Biochemist: The target is a FlgT C-terminal domain-containing protein from Gammaproteobacteria.

Target sequence: MNDRYVAKVVSVVDDTTVVINIGAEHGIRVGQTYLVVGLGEKINDPDTGETLEQLELVRGRVAVVHIQQKISTLTSTDIQRDPDTRQIKRSNHGAFQASLFGSNYATTELITAGIERTKPLTSPKIGDYIIED

Starting binder: HPGESPEERRAARLALILRVAARIEARLRREVTPEFTLQEALAITNEVSGEYEGQLEEEEARYLRHQSIMLWGRLMQEAQAAQ

Folding the sequences together gives this model.
């Protein structure tokens, strides 16, 4: 079997937040990032008829925010504003955390950017897979 | 006072978001315990945001909810580390 998939989505909390079936028992830590993917159609080689792979339909990037023994809660992370998605900048702090605990309205650009970066996951479903980022 | 500009409208939107966020944060910090659940945190977030229904755009409400979940996670770590 494919070891690429390290967990599955077992609950969809809302359009940014999922629960997955790994937790403290599996060594997961707060701040770790993952991709949520669904599986799409199987792709065959047009010349040989061989099934090559199944498409991965990326739902989005998530980060661990809370860990229980067997499950963890992950929420969409705002780490991609670059046109080239293969060069993803990692960030483990949210605008809410940085800008509201004493930063206030002096961070207009930070909050505006946070609103624009906060993207919903694309159709996340129970049974979707989790890939290490 | 000049007429309304895009910058003035943006500032008004931001002031609203900050007001709602401050209320959510105050509620979450008051209610947190080591047993405080995500469902309880979301109920608080939705209650406060709901008082501003019609004033918040969908992406602003999503941002506030997303930030609330991240704050909840951090508060839970702090509460559980303290005991």
């Amino acid at each position: 079997m494919n070891d690429r998939y390290v967990a599955k989505v077992v609950s969809v909390v809302d359009d940014t937040t999922v629960v997955i079936n790994i937790g403290a028992e599996h060594g997961i830590r707060v701040g770790q990032t993952y991709l949520v993917v669904g599986l799409g159609e199987k792709i065959n080689d047009p010349d040989t008829g061989e099934t090559l792979e199944q498409l991965e339909l990326v739902r989005g990037r998530v980060a661990v925010v809370h860990i229980q023994q067997k499950i963890s809660t992950l929420t969409s992370t705002d780490i991609q504003r670059d046109p080239d998605t293969r060069q993803i900048k990692r960030s483990n702090h949210g605008a809410f955390q940085a800008s509201l605990f004493g930063s206030n309205y002096a961070t207009t650009e930070l909050i505006t950017a946070g609103i624009e970066r906060t993207k919903p996951l694309t159709s996340p479903k129970i049974g979707d897979y989790i890939i290490e980022d | 006072h000049p007429g309304e500009s895009p910058e003035e409208r943006r500032a008004a939107r931001l002031a609203l978001i900050l007001r709602v966020a401050a209320r959510i944060e105050a509620r979450l910090r008051r209610e947190v315990t080591p047993e405080f659940t995500l469902q309880e945190a979301l109920a608080i977030t939705n209650e406060v945001s709901g008082e501003y229904e019609g004033q918040l755009e969908e992406e602003e409400a999503r941002y506030l909810r997303h930030q609330s979940i991240m704050l909840w996670g951090r508060l839970m770590q702090e509460a559980q580390a303290a005991q």

Structural biologist: All structures and binding outcomes here are computed, not measured.

Biochemist: What does E59L do in the binder's third helix?

Structural biologist: The candidate ranks lower. Glu59 only grazes the target's Ile115, whereas leucine packs against it. But the pose shifts: binder Arg62 leaves target Thr16 and Thr118, and binder Leu18 leaves Ile111. Those losses may outweigh the new hydrophobic contact.

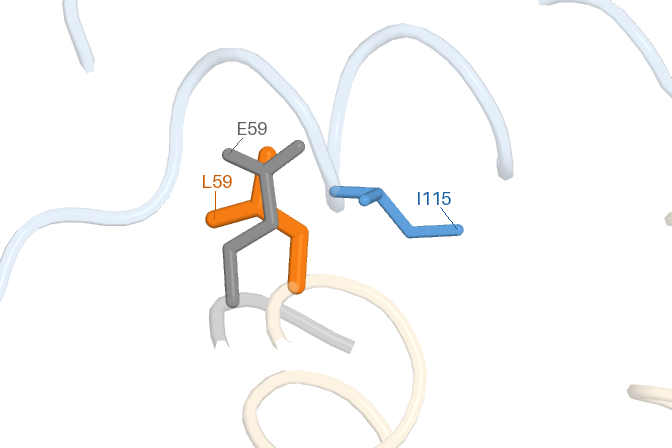
E59L beside target Ile115, with the old side chain gray, the new one orange and target residues blue. Each close-up shows one of several predicted models, with close polar atoms joined by dashes; a bond that most other predictions lack is treated as absent in the text.

Biochemist: And E53A, in a binder loop?

Structural biologist: Computed binding is essentially unchanged. Neither glutamate nor alanine makes lasting contact with the target, so the charge seems to matter little. We keep the starting design.

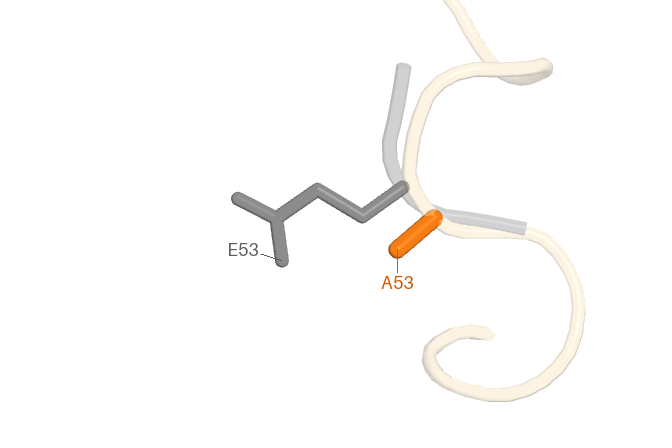
E53A, with no target residue near enough to draw.

Biochemist: How does L38F fare in the second helix?

Structural biologist: It is strongly disfavored by the calculation. Leu38 rests against the target's Val13, on a strand. With phenylalanine, no reliable pose emerges; perhaps the rigid ring fits this spot poorly.

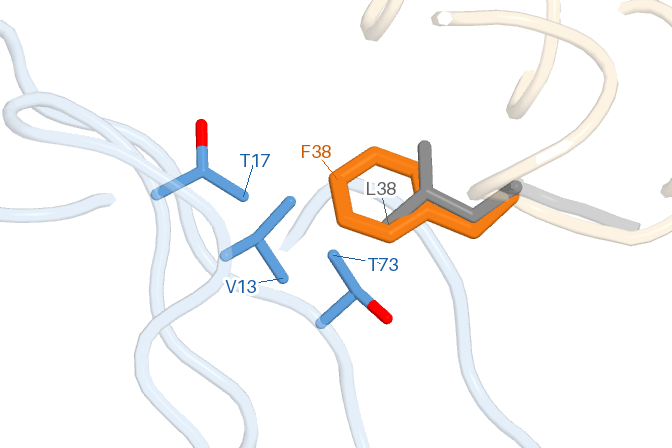
L38F with target Val13, Thr17 and Thr73.

Biochemist: What about L42F, a turn further along?

Structural biologist: It is a poorer predicted binder. Leu42 just brushes target Val13, while phenylalanine packs against Val13 and Asp14. The binder also shifts, with Ala21 and Gln67 leaving target Phe96. Extra contact at one position need not improve the whole fit.

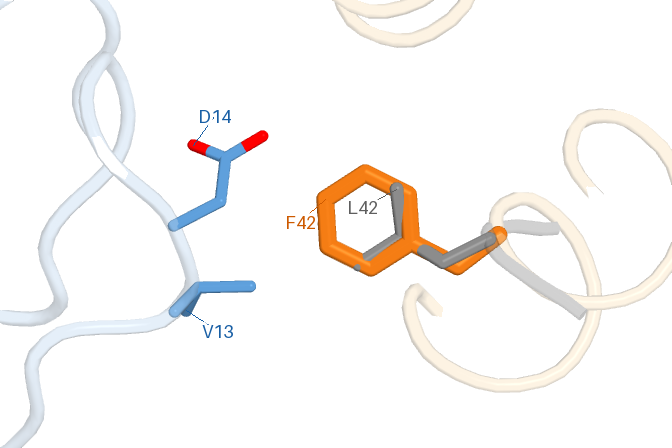
L42F with target Val13 and Asp14.

Biochemist: What happens with E25F in the first helix?

Structural biologist: Computed binding goes down. Glu25 lies against target Phe96, so an aromatic partner might seem suitable, but the new ring finds no stable contact. The pose moves, and binder Arg65 loses its salt bridge to target Asp15, which may contribute.

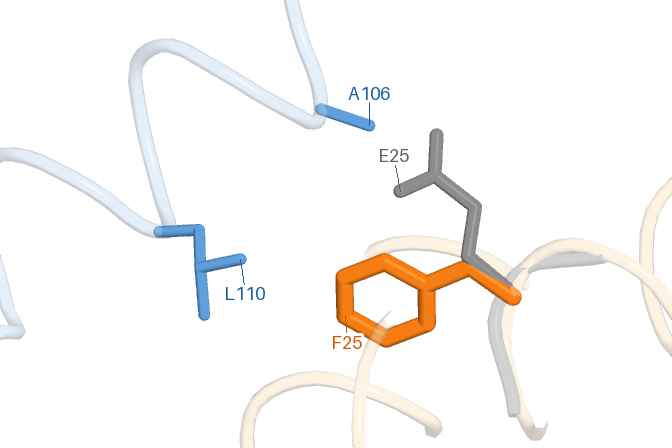
E25F near target Ala106 and Leu110, with the old binder superimposed on the new pose.

Biochemist: And H66S, in the binder's third helix?

Structural biologist: That ranks lower. The histidine packs against target Thr16, Thr75, Ser76 and Thr118 and hydrogen-bonds to the Ser76 backbone. Serine keeps that bond and adds one to Thr75, but the packing disappears and the pose shifts. Hydrogen bonds alone apparently cannot replace the ring.

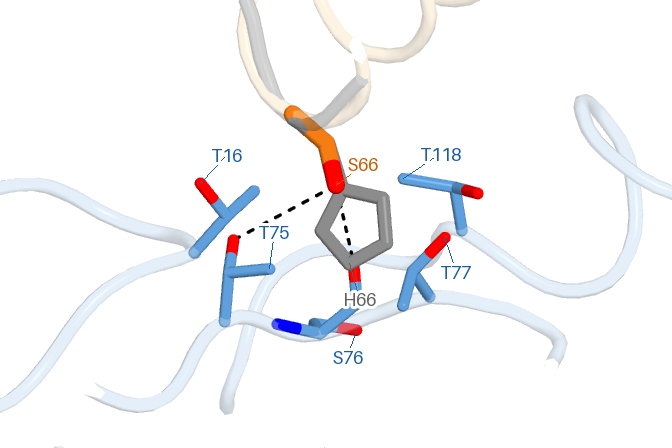
H66S among target Thr16, Thr75, Ser76, Thr77 and Thr118.

Biochemist: What does S49M do in the second helix?

Structural biologist: It is favored by the calculation and becomes the best design so far. Neither residue has a persistent target contact. The pose adjusts, bringing binder Trp72 against target Thr73, while binder Ala21 and Gln67 leave Phe96. Methionine generally suits helices better than serine, so the effect may be indirect; the contacts do not settle it.

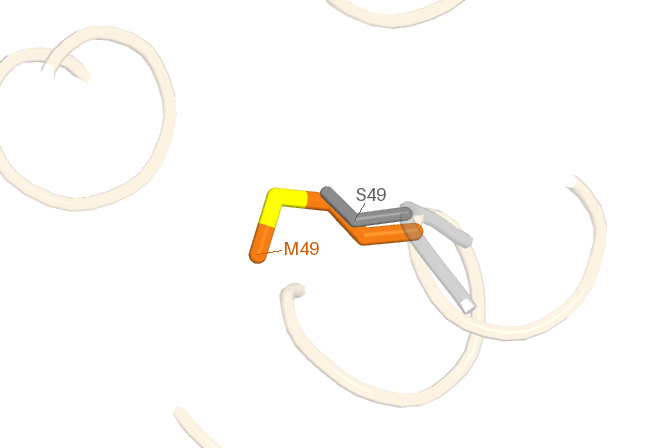
S49M, with no target residue close enough to show.

Biochemist: With Met49 in place, how does the binder take H66N?

Structural biologist: Computed binding falls sharply. Asparagine hydrogen-bonds to target Thr75 and still touches Thr118, but loses histidine's packing on Thr16 and Thr75 and its bond to the Ser76 backbone. Binder Trp72 also leaves Thr73. Again, a smaller polar group seems inadequate.

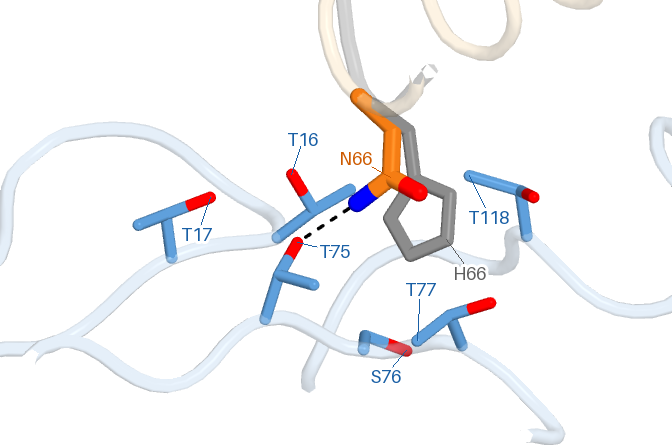
H66N with target Thr16, Thr17, Thr75, Ser76, Thr77 and Thr118.

Biochemist: And H66F at the same position?

Structural biologist: It ranks far lower, with no dependable pose. Phenylalanine offers a ring but no side-chain hydrogen bonding. Taken with serine and asparagine, this suggests the threonine-rich site needs both histidine's shape and its polarity.

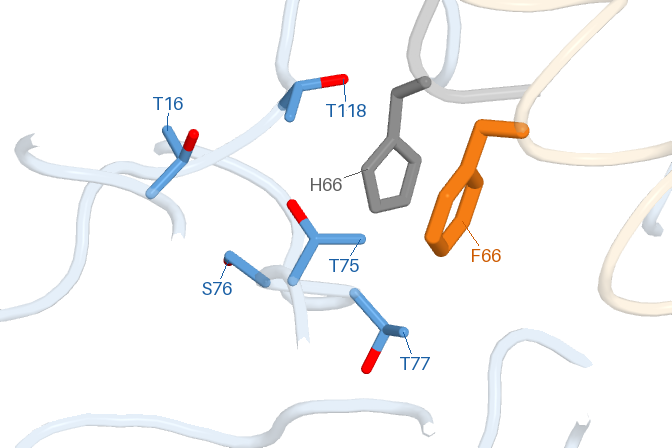
H66F with target Thr16, Thr75, Ser76, Thr77 and Thr118.

Biochemist: What about R62Y, a turn earlier in that helix?

Structural biologist: It is a much poorer predicted binder. Arg62 forms a salt bridge with target Asp15 and lies along Thr16, Thr118 and Pro120. Tyrosine preserves that packing but offers Asp15 only a neutral hydrogen bond, which points to the positive charge as important.

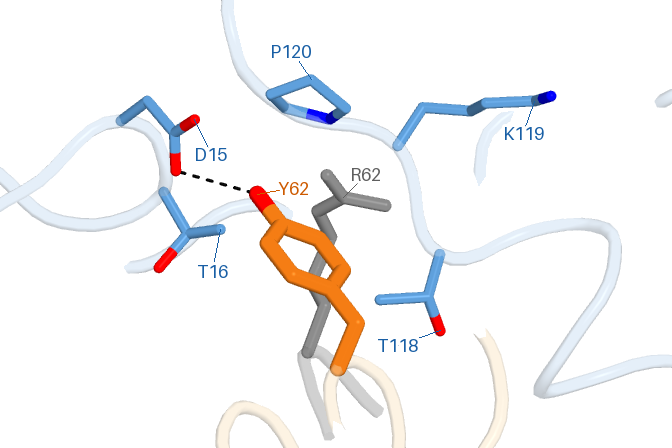
R62Y with target Asp15, Thr16, Thr118, Lys119 and Pro120.

Biochemist: How does L42F behave now that Met49 is present?

Structural biologist: It is disfavored here too. The ring again turns leucine's glancing contact into packing on target Val13 and Asp14, and binder Glu59 gains contact with Ile115. These gains do not explain the decline, though a hydrophobic ring may be a poor neighbor for charged Asp14.

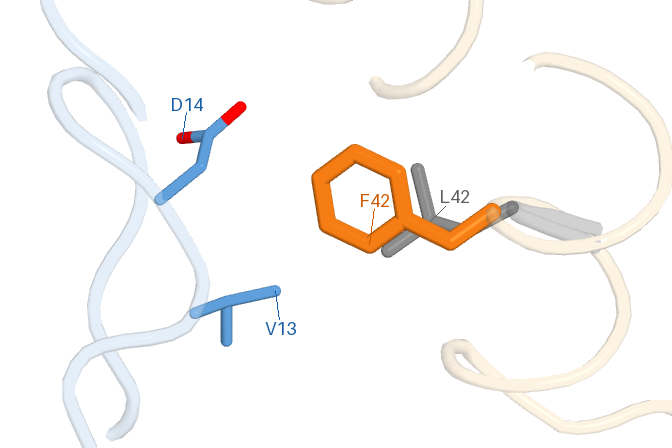
L42F in the Met49 design, beside target Val13 and Asp14.

Biochemist: And L38M in the binder?

Structural biologist: Computed binding drops steeply. Methionine keeps leucine's contact with target Val13 and reaches Thr73, but binder Arg65 loses its salt bridge to Asp14. Considering phenylalanine as well, leucine's compact, branched shape probably helps seat the binder.

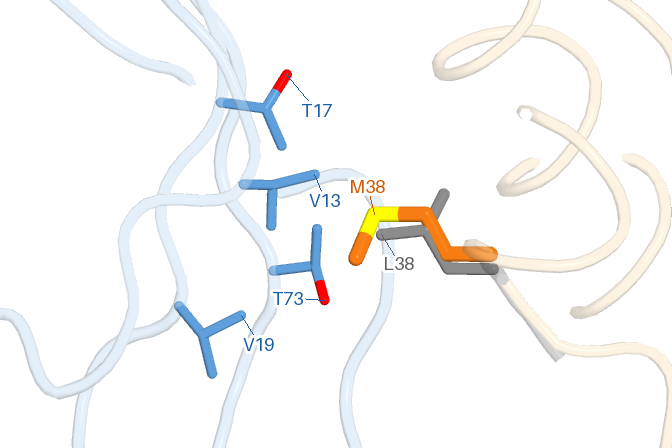
L38M with target Val13, Thr17, Val19 and Thr73.

Biochemist: What does M76E do, late in the third helix?

Structural biologist: The candidate ranks lower. Met76 packs against the target's own His66; glutamate keeps that contact and adds a hydrogen bond. The cost of partly removing a carboxylate from water may exceed what the bond returns.

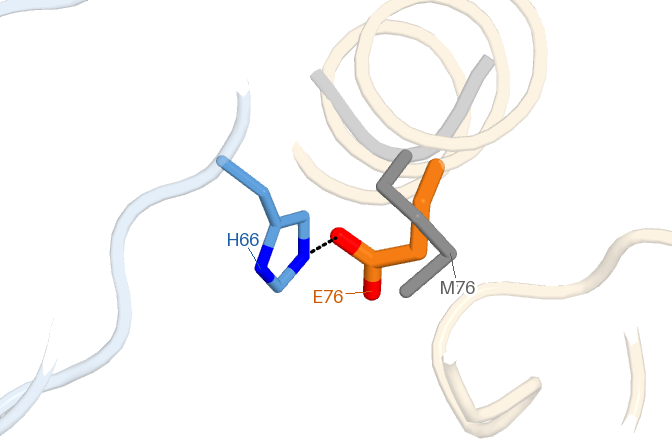
M76E beside the target's His66.

Biochemist: What happens with R62A?

Structural biologist: The calculation strongly disfavors it. Alanine loses both the salt bridge to target Asp15 and the packing on Thr16, Thr118 and Pro120. Like tyrosine, it leaves Asp15 without this positive partner, a likely shared cause.

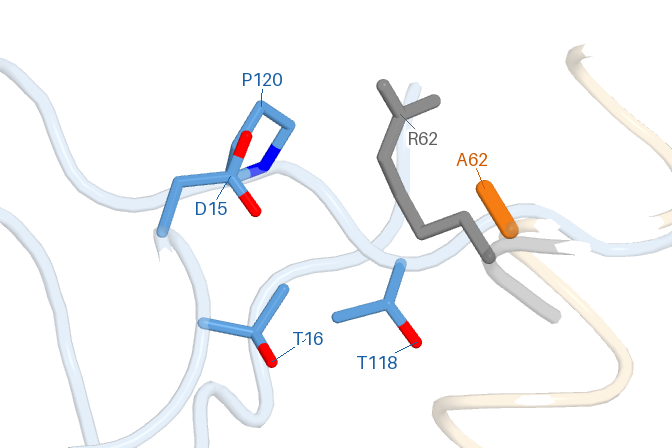
R62A with target Asp15, Thr16, Thr118 and Pro120.

Biochemist: And F36M, in the loop before the second helix?

Structural biologist: Computed binding goes up, and this substitution joins Met49 in the best design so far. Neither side chain steadily touches the target, but binder Gln67 now packs against target Leu100 and hydrogen-bonds to its backbone. The more flexible methionine may let the helices settle differently.

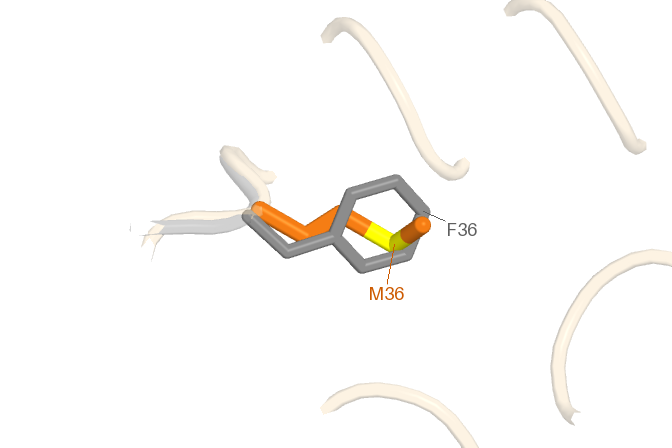
F36M, with no target residue within drawing range.

Biochemist: How does R65Q fare on that design?

Structural biologist: It ranks far lower. Binder Arg65 forms a salt bridge with target Asp14, and with shorter, neutral glutamine the predicted pose becomes unreliable. That charge pair likely helps anchor the third helix.

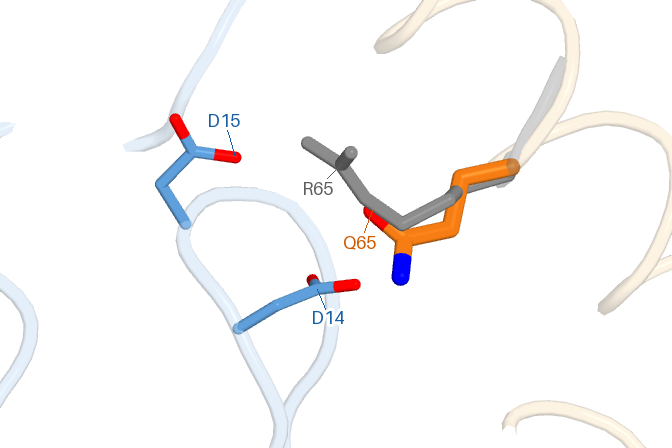
R65Q with target Asp14 and Asp15.

Biochemist: Which design is best overall?

Structural biologist: The one carrying S49M and F36M. It is a far better predicted binder than the start, with a confidently modelled interface.

Final binder: HPGESPEERRAARLALILRVAARIEARLRREVTPEMTLQEALAITNEVMGEYEGQLEEEEARYLRHQSIMLWGRLMQEAQAAQ

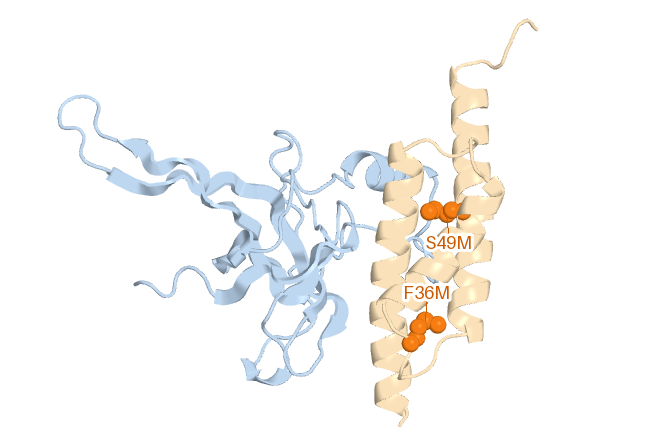
The final complex, with the target pale blue, the binder pale orange and the substituted side chains as orange spheres.

Biochemist: So what does this target want from a binder?

Structural biologist: The predictions favor a third helix presenting arginines at 62 and 65 to target Asp15 and Asp14, and histidine at 66 to pack among the threonines and bond to the Ser76 backbone. They prefer leucine at 38 against target Val13, and methionine over glutamate at 76 against the target's His66.

The final model also covers a hydrophobic patch: binder Leu14, Ile17, Leu18 and Tyr63 meet target Ile111, while Ala21, Gln67 and Leu71 meet Phe101. Those positions are not varied, so their individual importance is uncertain. Away from direct contact, methionines at 36 and 49 are favored, apparently through indirect effects.

The calculations argue against neutralizing either arginine, replacing the binder's His66, or putting phenylalanine at 25, 38 or 42. They also warn against gaining a local contact, as Leu59 and Met38 do, at the expense of established ones.